# Fitting a helical minibinder to a Rhodoblastus globin

How does a small binder grip a surface that mixes nonpolar patches, exposed backbone and charges? This site, on a globin domain-containing protein from Rhodoblastus sp., offers all three, and every polar contact must compete with water. All structures and binding outcomes here come from computation, not measurement.

Target: MTRDQAQIVEDSFAAIGPVTLAMGEAFYENLFETAPDMRALFSHETSDQAMRFAQVLAYVVSNLRAPDQLLPIIRNLGARHREFGVVAEHFAPFKTALLRTLRDKMGNHWGTEVETAWSSTFDMLAKEMQNA

Starting design: MSDEEKEKIIKKLNDFLDEVKDLVKKFDPSPAVKRFFNDLEDLVKEYSKKIRKSKSPEKVDQLALILKGNKKIARKKILREAQ

The two are predicted to dock like this:
Amino acid sequence: MTRDQAQIVEDSFAAIGPVTLAMGEAFYENLFETAPDMRALFSHETSDQAMRFAQVLAYVVSNLRAPDQLLPIIRNLGARHREFGVVAEHFAPFKTALLRTLRDKMGNHWGTEVETAWSSTFDMLAKEMQNA
Amino acid sequence: MSDEEKEKIIKKLNDFLDEVKDLVKKFDPSPAVKRFFNDLEDLVKEYSKKIRKSKSPEKVDQLALILKGNKKIARKKILREAQ
């Protein structure tokens, strides 16, 4: 992930507004639409998962340029997902759901450069989640 | 969590919000960033109500962390436009 891509990700939130619980709800709705089988991994307390998503997303966006602060949290997140039975194959649906959620919120502000920056950010985070 | 502990958390969140408001006044950023700040003010009010009603210290902390992350995002946007 380049410095310019980190800035594009940070700038996305001027168009979207603050990270909210509603974004977390939209993420899980998109995830289960894209990959219905994954619902079993999160069948309990979807509202709690949406809250955790919103907290993590806000943390990631605010700390993209501070890897010493970001990476331990991301590794812990990865370990928690493995406890739920998440394996490597599940990260593609996670990526699809995240990008769709952001595209829907950004509307006309969503373009190839923004999509590439978020895709690269997700790939870095997914790699770190799997390294724990 | 006591009502007193919750009110300390809410006070800190409002103090953080006032810091960002001072930056908005000082640097007069773009309308998009001002709208972000206004939405953040509304979010702090909404989540403060959730914090006061919550019986879960974990949920209180999660709500506060969402707001702190958004505050940091707002601060970075304002300062970068000032360059």
């Amino acid at each position: 992930m380049t410095r310019d891509q980190a800035q594009i990700v940070e700038d996305s939130f001027a168009a979207i507004g603050p990270v909210t619980l509603a974004m977390g709800e939209a993420f899980y709705e998109n995830l289960f639409e894209t990959a219905p089988d994954m619902r079993a991994l999160f069948s309990h307390e979807t509202s709690d998962q949406a809250m955790r998503f919103a907290q993590v997303l806000a943390y990631v966006v605010s700390n993209l340029r501070a890897p010493d602060q970001l990476l331990p949290i991301i590794r812990n997140l990865g370990a928690r997902h493995r406890e739920f039975g998440v394996v490597a194959e599940h990260f593609a649906p996670f990526k699809t759901a995240l990008l769709r959620t952001l595209r829907d919120k950004m509307g006309n502000h969503w373009g190839t450069e923004v999509e590439t920056a978020w895709s690269s950010t997700f790939d870095m985070l997914a790699k770190e989640m799997q390294n724990a | 969590m006591s009502d007193e502990e919750k009110e300390k958390i809410i006070k800190k969140l409002n103090d953080f919000l006032d810091e960002v408001k001072d930056l908005v006044k000082k640097f007069d950023p773009s309308p998009a960033v001002k709208r972000f700040f206004n939405d953040l003010e509304d979010l702090v009010k909404e989540y403060s109500k959730k914090i006061r009603k919550s019986k879960s210290p974990e949920k209180v902390d999660q709500l506060a962390l969402i707001l702190k992350g958004n505050k940091k995002i707002a601060r970075k946007k304002i300062l970068r436009e000032a360059q």

The binder's second helix lies along the target from Phe13 to Leu21, while its third crosses Met51 to Asn63 and reaches Gln7 to Asp11. Each mutant is made from, and compared with, the working design, meaning the best so far.

## K59V+N70Q

Binder Lys59 forms a salt bridge with target Asp48 and touches Met51. Binder Asn70 rests on target Pro18 and Val19, hydrogen bonding to the Val19 backbone. Is K59V+N70Q a stronger or weaker binder?

Prediction: Much weaker. No reliable bound arrangement emerges. Glutamine may be too long to keep the backbone bond, but neither substitution can be blamed individually.

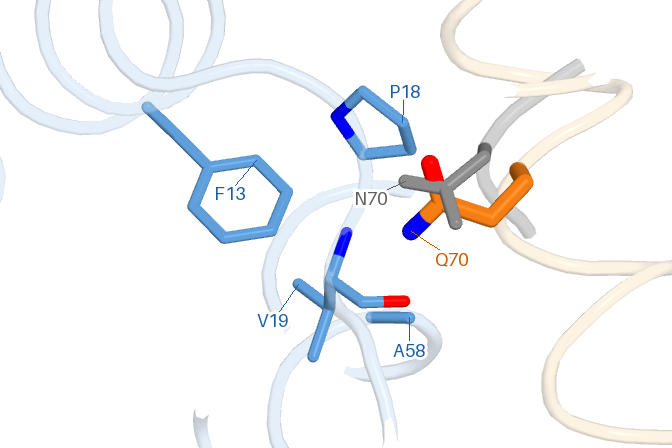
N70Q near target Phe13, Pro18, Val19 and Ala58, with the old side chain gray, the new one orange and target residues blue. The close-ups each come from a single predicted structure, whose polar contacts are dashed; some don't hold up in repeat predictions, and the text doesn't count them.

## K59D

What consequence does reversing the charge of binder Lys59, the partner of target Asp48 and Met51, have for binding?

Prediction: Binding becomes stronger. Asp59 still touches Met51, but now sits near Asp48, a like charge. These contacts do not explain the gain, though they suggest the salt bridge is dispensable. K59D enters the working design.

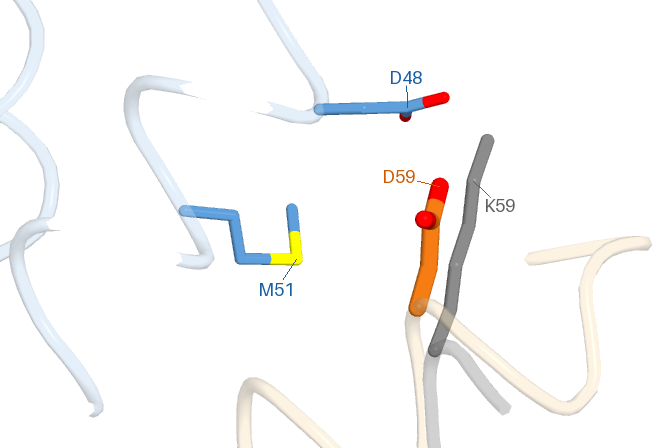
K59D beside target Asp48 and Met51.

## K76N

Binder Lys76, in the third helix, hydrogen bonds to the backbone of target Ser62. Is K76N a tighter or looser binder?

Prediction: Tighter. Asn76 makes the same bond, perhaps more cheaply, since a short amide has less flexibility to lose and no charge to strip of water. K76N is carried forward.

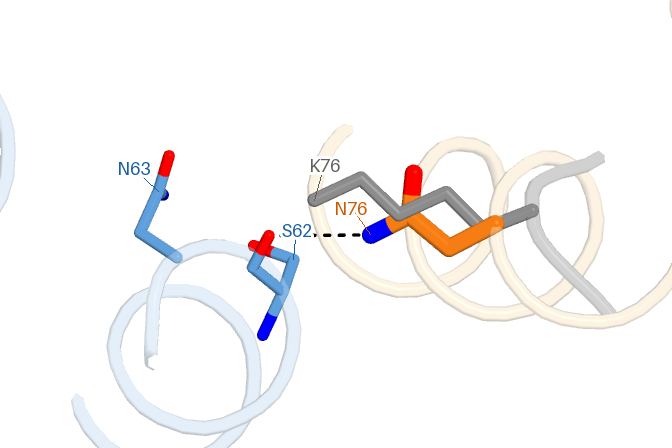
K76N beside target Ser62 and Asn63.

## F36V

In the second helix, binder Phe36 covers target Phe13, Gly17 and Pro18. Is F36V harmful or helpful to the complex?

Prediction: Harmful. Val36 reaches only Ala14, and binder Leu43 shifts from target Thr20 to Pro18. Glycine has no side chain, so this patch probably needs a large partner to fill it. Phe36 stays.

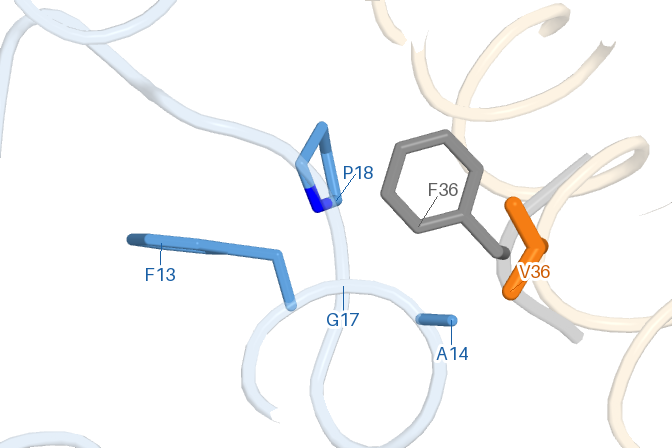
F36V with target Phe13, Ala14, Gly17 and Pro18.

## Q62Y

Binder Gln62, in the third helix, leans against target Met51. Is Q62Y enhancing, neutral or detrimental to affinity?

Prediction: Neutral. Tyr62 touches Met51, Arg52 and Gln55 and hydrogen bonds to Arg52. These added contacts may only repay the cost of displacing water from polar groups. Gln62 stays.

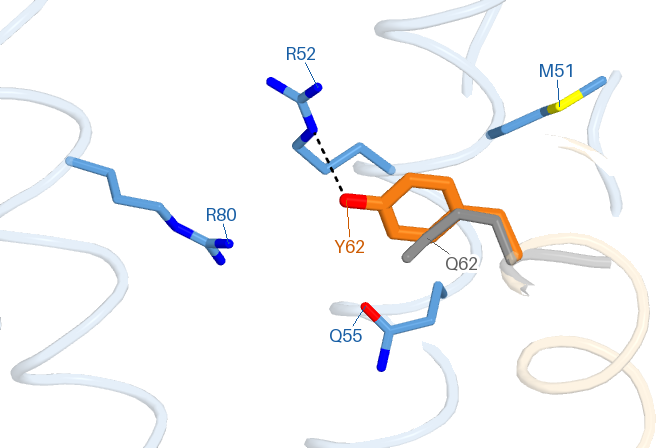
Q62Y with target Met51, Arg52, Gln55 and Arg80.

## F36Y+Y47N

Binder Phe36 lies over target Phe13, Gly17 and Pro18, while binder Tyr47, further along the same helix, hydrogen bonds to the target's Leu21 backbone. After F36Y+Y47N, is binding up, down or flat?

Prediction: Sharply down. Tyr36 keeps the ring's contacts and binder Leu43 gains target Pro18, but Asn47 holds nothing steadily. The lost backbone bond is a likely cause, although the added hydroxyl at 36 could contribute. Neither substitution is kept.

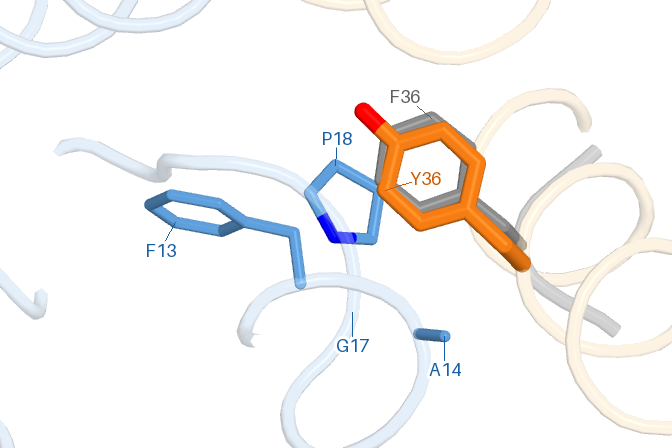
F36Y with target Phe13, Ala14, Gly17 and Pro18.

## L63V+I66M

Binder Leu63 and Ile66 both press on target Met51, and Ile66 also meets Ala54 and Gln55. Does L63V+I66M bind more strongly or more weakly than the working design?

Prediction: Far more weakly. Both new residues keep the same partners, while contact with Met51 is gained by binder Tyr47 and lost by Asp59. Shape may matter here: valine is shorter and less suited to a helix, and methionine is more flexible. Their effects cannot be separated, and both are dropped.

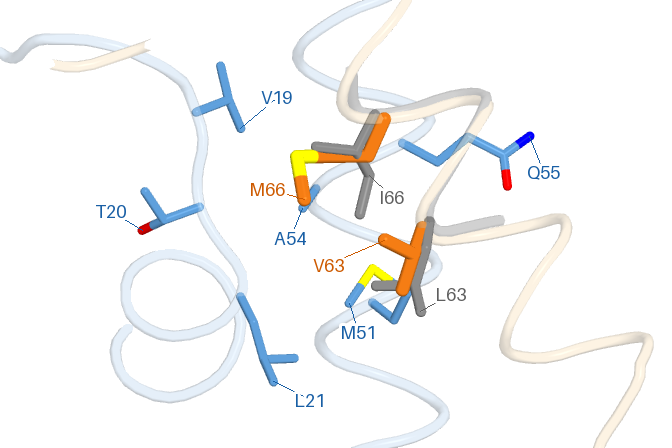
L63V+I66M with target Val19, Thr20, Leu21, Met51, Ala54 and Gln55.

## Y47I

What happens to binding when Y47I alone replaces the binder tyrosine that hydrogen bonds to the target's Leu21 backbone?

Prediction: Binding becomes much weaker. Ile47 finds no lasting contact, and binder Leu43 again picks up target Pro18. Isoleucine has neither tyrosine's reach nor its hydroxyl, so hydrophobicity alone seems insufficient. Tyr47 stays.

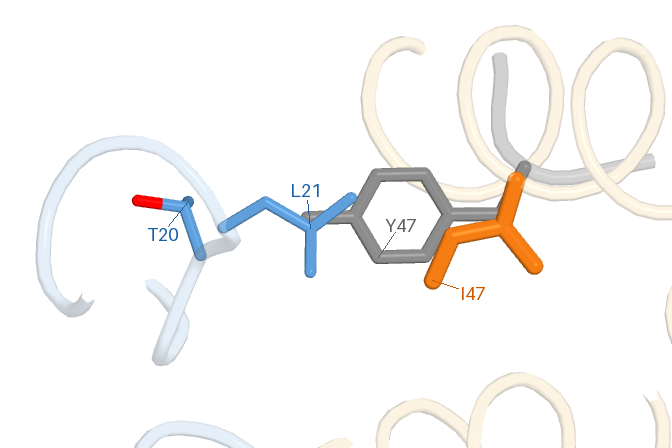
Y47I near target Thr20 and Leu21.

## Y47W

Y47W puts a larger aromatic side chain in place of that same partner of the Leu21 backbone. Is this mutant a tighter or looser binder?

Prediction: Looser, though the loss is smaller than with isoleucine. Trp47 lies against target Thr20 and Leu21 without making the hydrogen bond. Ring packing apparently compensates only in part, and Tyr47 is retained.

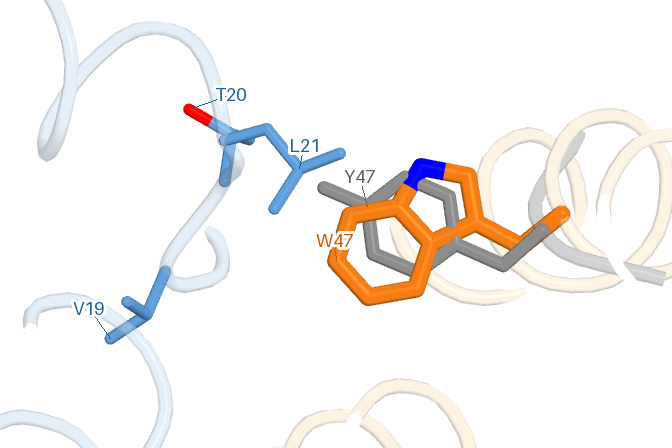
Y47W near target Val19, Thr20 and Leu21.

## N76S+R80L

Binder Asn76 bonds to the target's Ser62 backbone. Binder Arg80 touches target Gln7 and forms salt bridges with Glu10 and Asp11, while lying near the positive Arg65. Does N76S+R80L harm or help the complex?

Prediction: It does severe harm. Ser76 has no stable partner, and Leu80 only grazes Gln7 and Asp11. Serine is probably too short, and leucine cannot pair with acids, but their shares of the loss are unknown. Both are discarded.

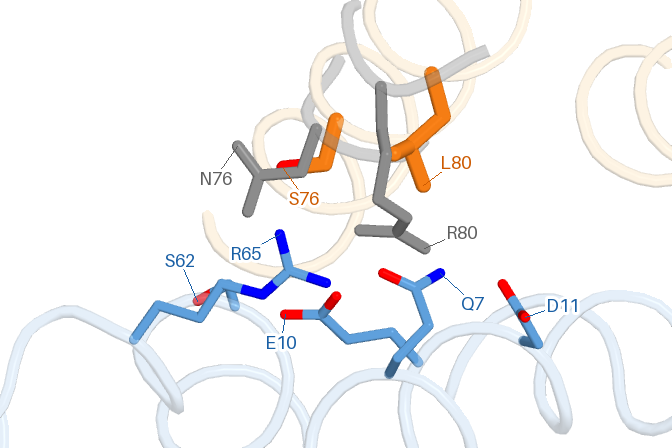
N76S+R80L with target Gln7, Glu10, Asp11, Ser62 and Arg65.

## K8R+K77Q

Binder Lys8, in the first helix, has no persistent target contact. Binder Lys77 pairs with target Asp11 and touches Ala14. Is K8R+K77Q enhancing, neutral or detrimental?

Prediction: Enhancing. Arg8 remains off the interface, and Gln77 merely brushes Glu10, Phe13 and Ala14. The lost salt bridge may be redundant with that of binder Arg80, but the contacts do not account for a gain, and neither substitution earns sole credit. Both join the working design.

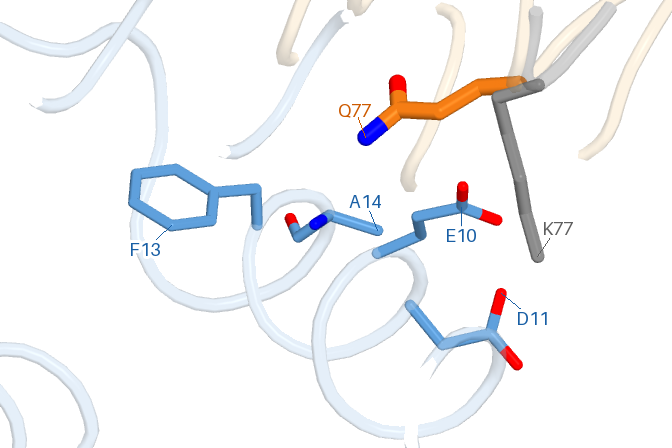
K77Q with target Glu10, Asp11, Phe13 and Ala14.

## L43P+L65F

Binder Leu43, in the second helix, sits against target Thr20, and Leu65, in the third, against target Gln55. Does L43P+L65F send binding up, down or nowhere?

Prediction: Steeply down. Pro43 hardly reaches Thr20, Phe65 adds target Tyr59 to Gln55, and binder Leu40 gains target Pro18. Proline lacks the backbone NH that a helix needs, making it the likelier cause, though it is not tested alone. Both leucines stay.

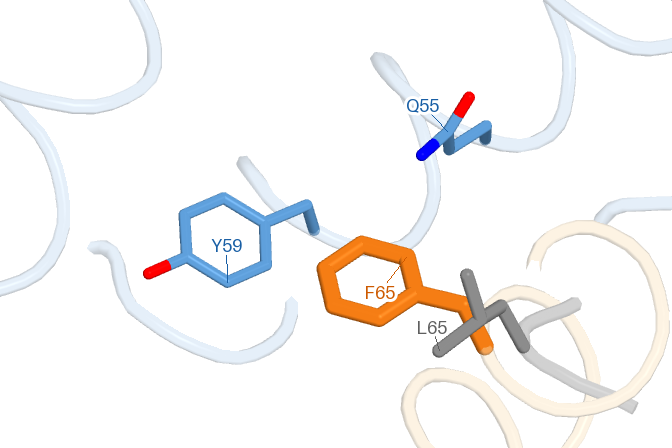
L65F with target Gln55 and Tyr59.

## D39Q

Binder Asp39, in the second helix, touches target Pro18. Is D39Q a stronger or weaker binder?

Prediction: Neither; it is about on par. Gln39 keeps that contact, and binder Leu63 gains target Leu21. Proline offers no charge to pair with, which may explain why acid and amide serve equally. Asp39 stays.

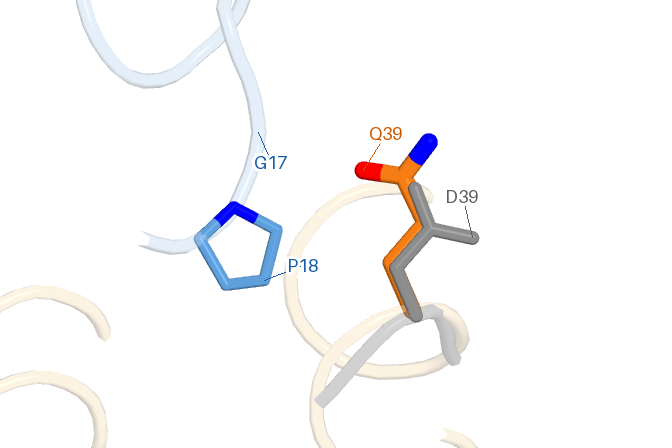
D39Q beside target Gly17 and Pro18.

## Y47S+Q62E

Binder Tyr47 now rests on target Leu21 as well as bonding to its backbone, and binder Gln62 touches target Met51. What does Y47S+Q62E do to binding?

Prediction: Binding becomes weaker. Ser47 loses hold of the target, and binder Lys50 also leaves Leu21. Glu62 keeps Met51 and adds a salt bridge to target Arg52. That bridge might soften the loss at 47, but no mutant isolates it. The pair is set aside.

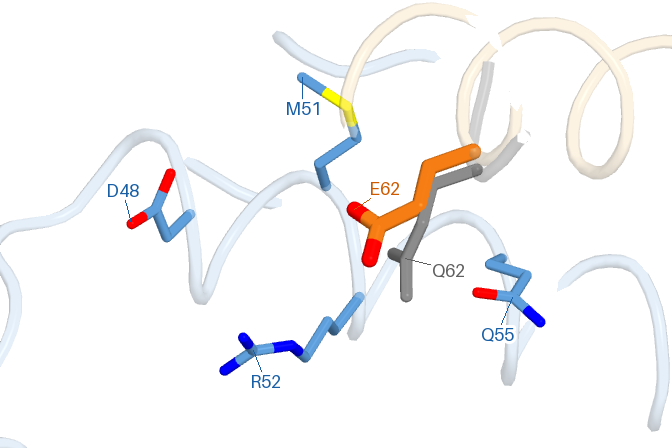
Q62E with target Asp48, Met51, Arg52 and Gln55.

## F36A

F36A trims to a methyl group the binder side chain covering target Phe13, Gly17 and Pro18. Is the mutant a tighter or looser binder?

Prediction: Looser. Ala36 only skims those residues and Ala14. Binder Leu43 gains target Pro18 and binder Ile73 gains target Ala58, without making up the difference. As with valine, the patch seems underfilled, so Phe36 remains.

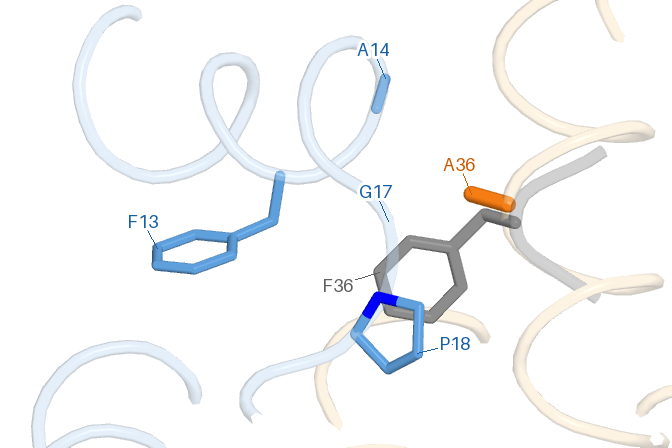
F36A with target Phe13, Ala14, Gly17 and Pro18.

## R80K

Binder Arg80 now touches target Gln7 and pairs with Asp11. Is R80K harmful or helpful?

Prediction: Neither; it is roughly neutral. Lys80 gives up Gln7 but preserves the salt bridge, suggesting that a positive charge on a long side chain is enough. Arg80 stays.

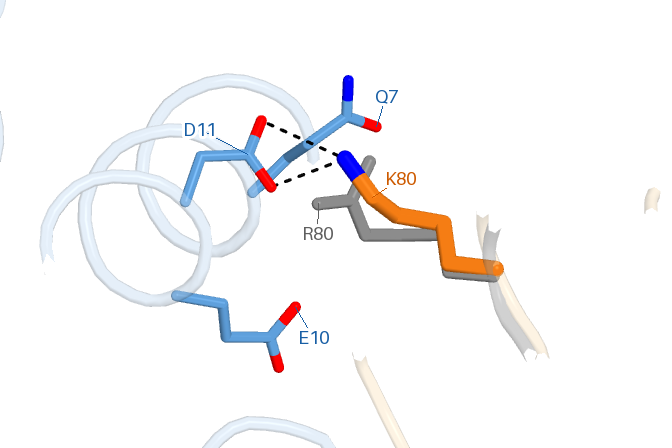
R80K with target Gln7, Glu10 and Asp11.

## D59Q

Binder Asp59 touches target Met51 and lies close to the like charge of Asp48. Is D59Q enhancing, neutral or detrimental?

Prediction: Neutral. Gln59 keeps Met51 and removes the apparent repulsion, to no benefit. The earlier gain at this position therefore probably owes more to losing lysine than to acquiring a negative charge. Asp59 stays.

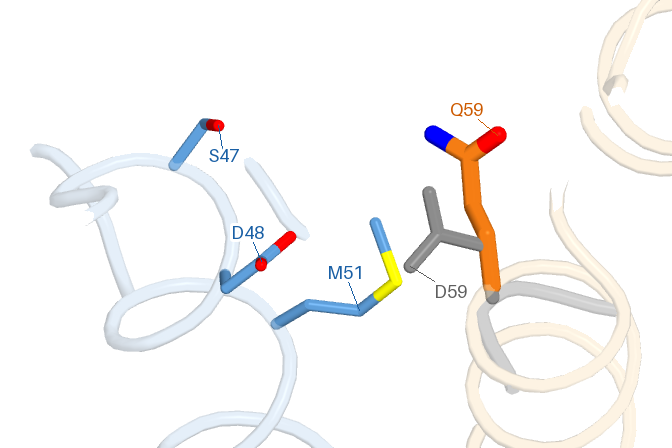
D59Q with target Ser47, Asp48 and Met51.

## The resulting design

The best design carries K8R+K59D+K76N+K77Q. It is predicted to bind far better than the starting design, with a confidently modelled interface.

Final design: MSDEEKERIIKKLNDFLDEVKDLVKKFDPSPAVKRFFNDLEDLVKEYSKKIRKSKSPEDVDQLALILKGNKKIARNQILREAQ

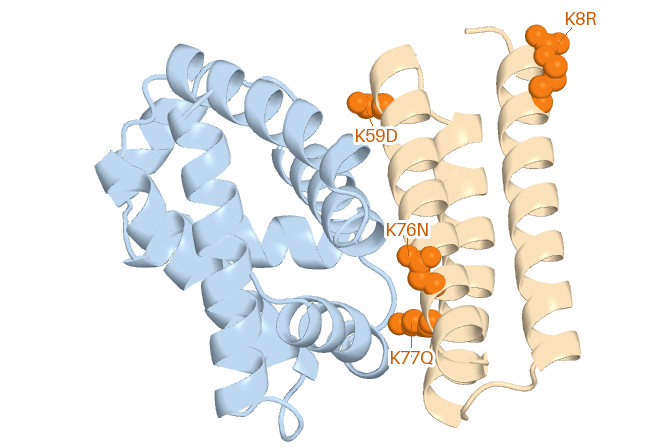
The whole final complex, with the target pale blue, the binder pale orange and side chains that differ from the start as orange spheres.

## What does this target want?

On the binder's second helix, the predictions favor a large ring at 36, with phenylalanine covering target Phe13, Gly17 and Pro18. They favor tyrosine at 47, which reaches the target's Leu21 backbone; every mutant replacing it has lower predicted affinity.

On the third helix, they favor asparagine at 76 for the target's Ser62 backbone, and arginine or lysine at 80 for target Asp11. Paired substitutions give less direct support for keeping Leu63 and Ile66 on target Met51, Asn70 on the Val19 backbone and, in the second helix, Leu43 on Thr20. Binder Lys72 and Ile73 also contact the target around Ser62 but are untested.

Binder positions 39 and 62 tolerate the single substitutions tried. Position 59 does as well with glutamine as with aspartate, and Gln77 is favored in combination with Arg8.

The predictions argue against small side chains at 36, against giving up backbone hydrogen bonds and, probably, against proline within a contacting helix. They also caution against judging a design by its salt bridges or added contacts: two improvements each give up a salt bridge, while the extra contacts of Tyr62 bring no predicted gain.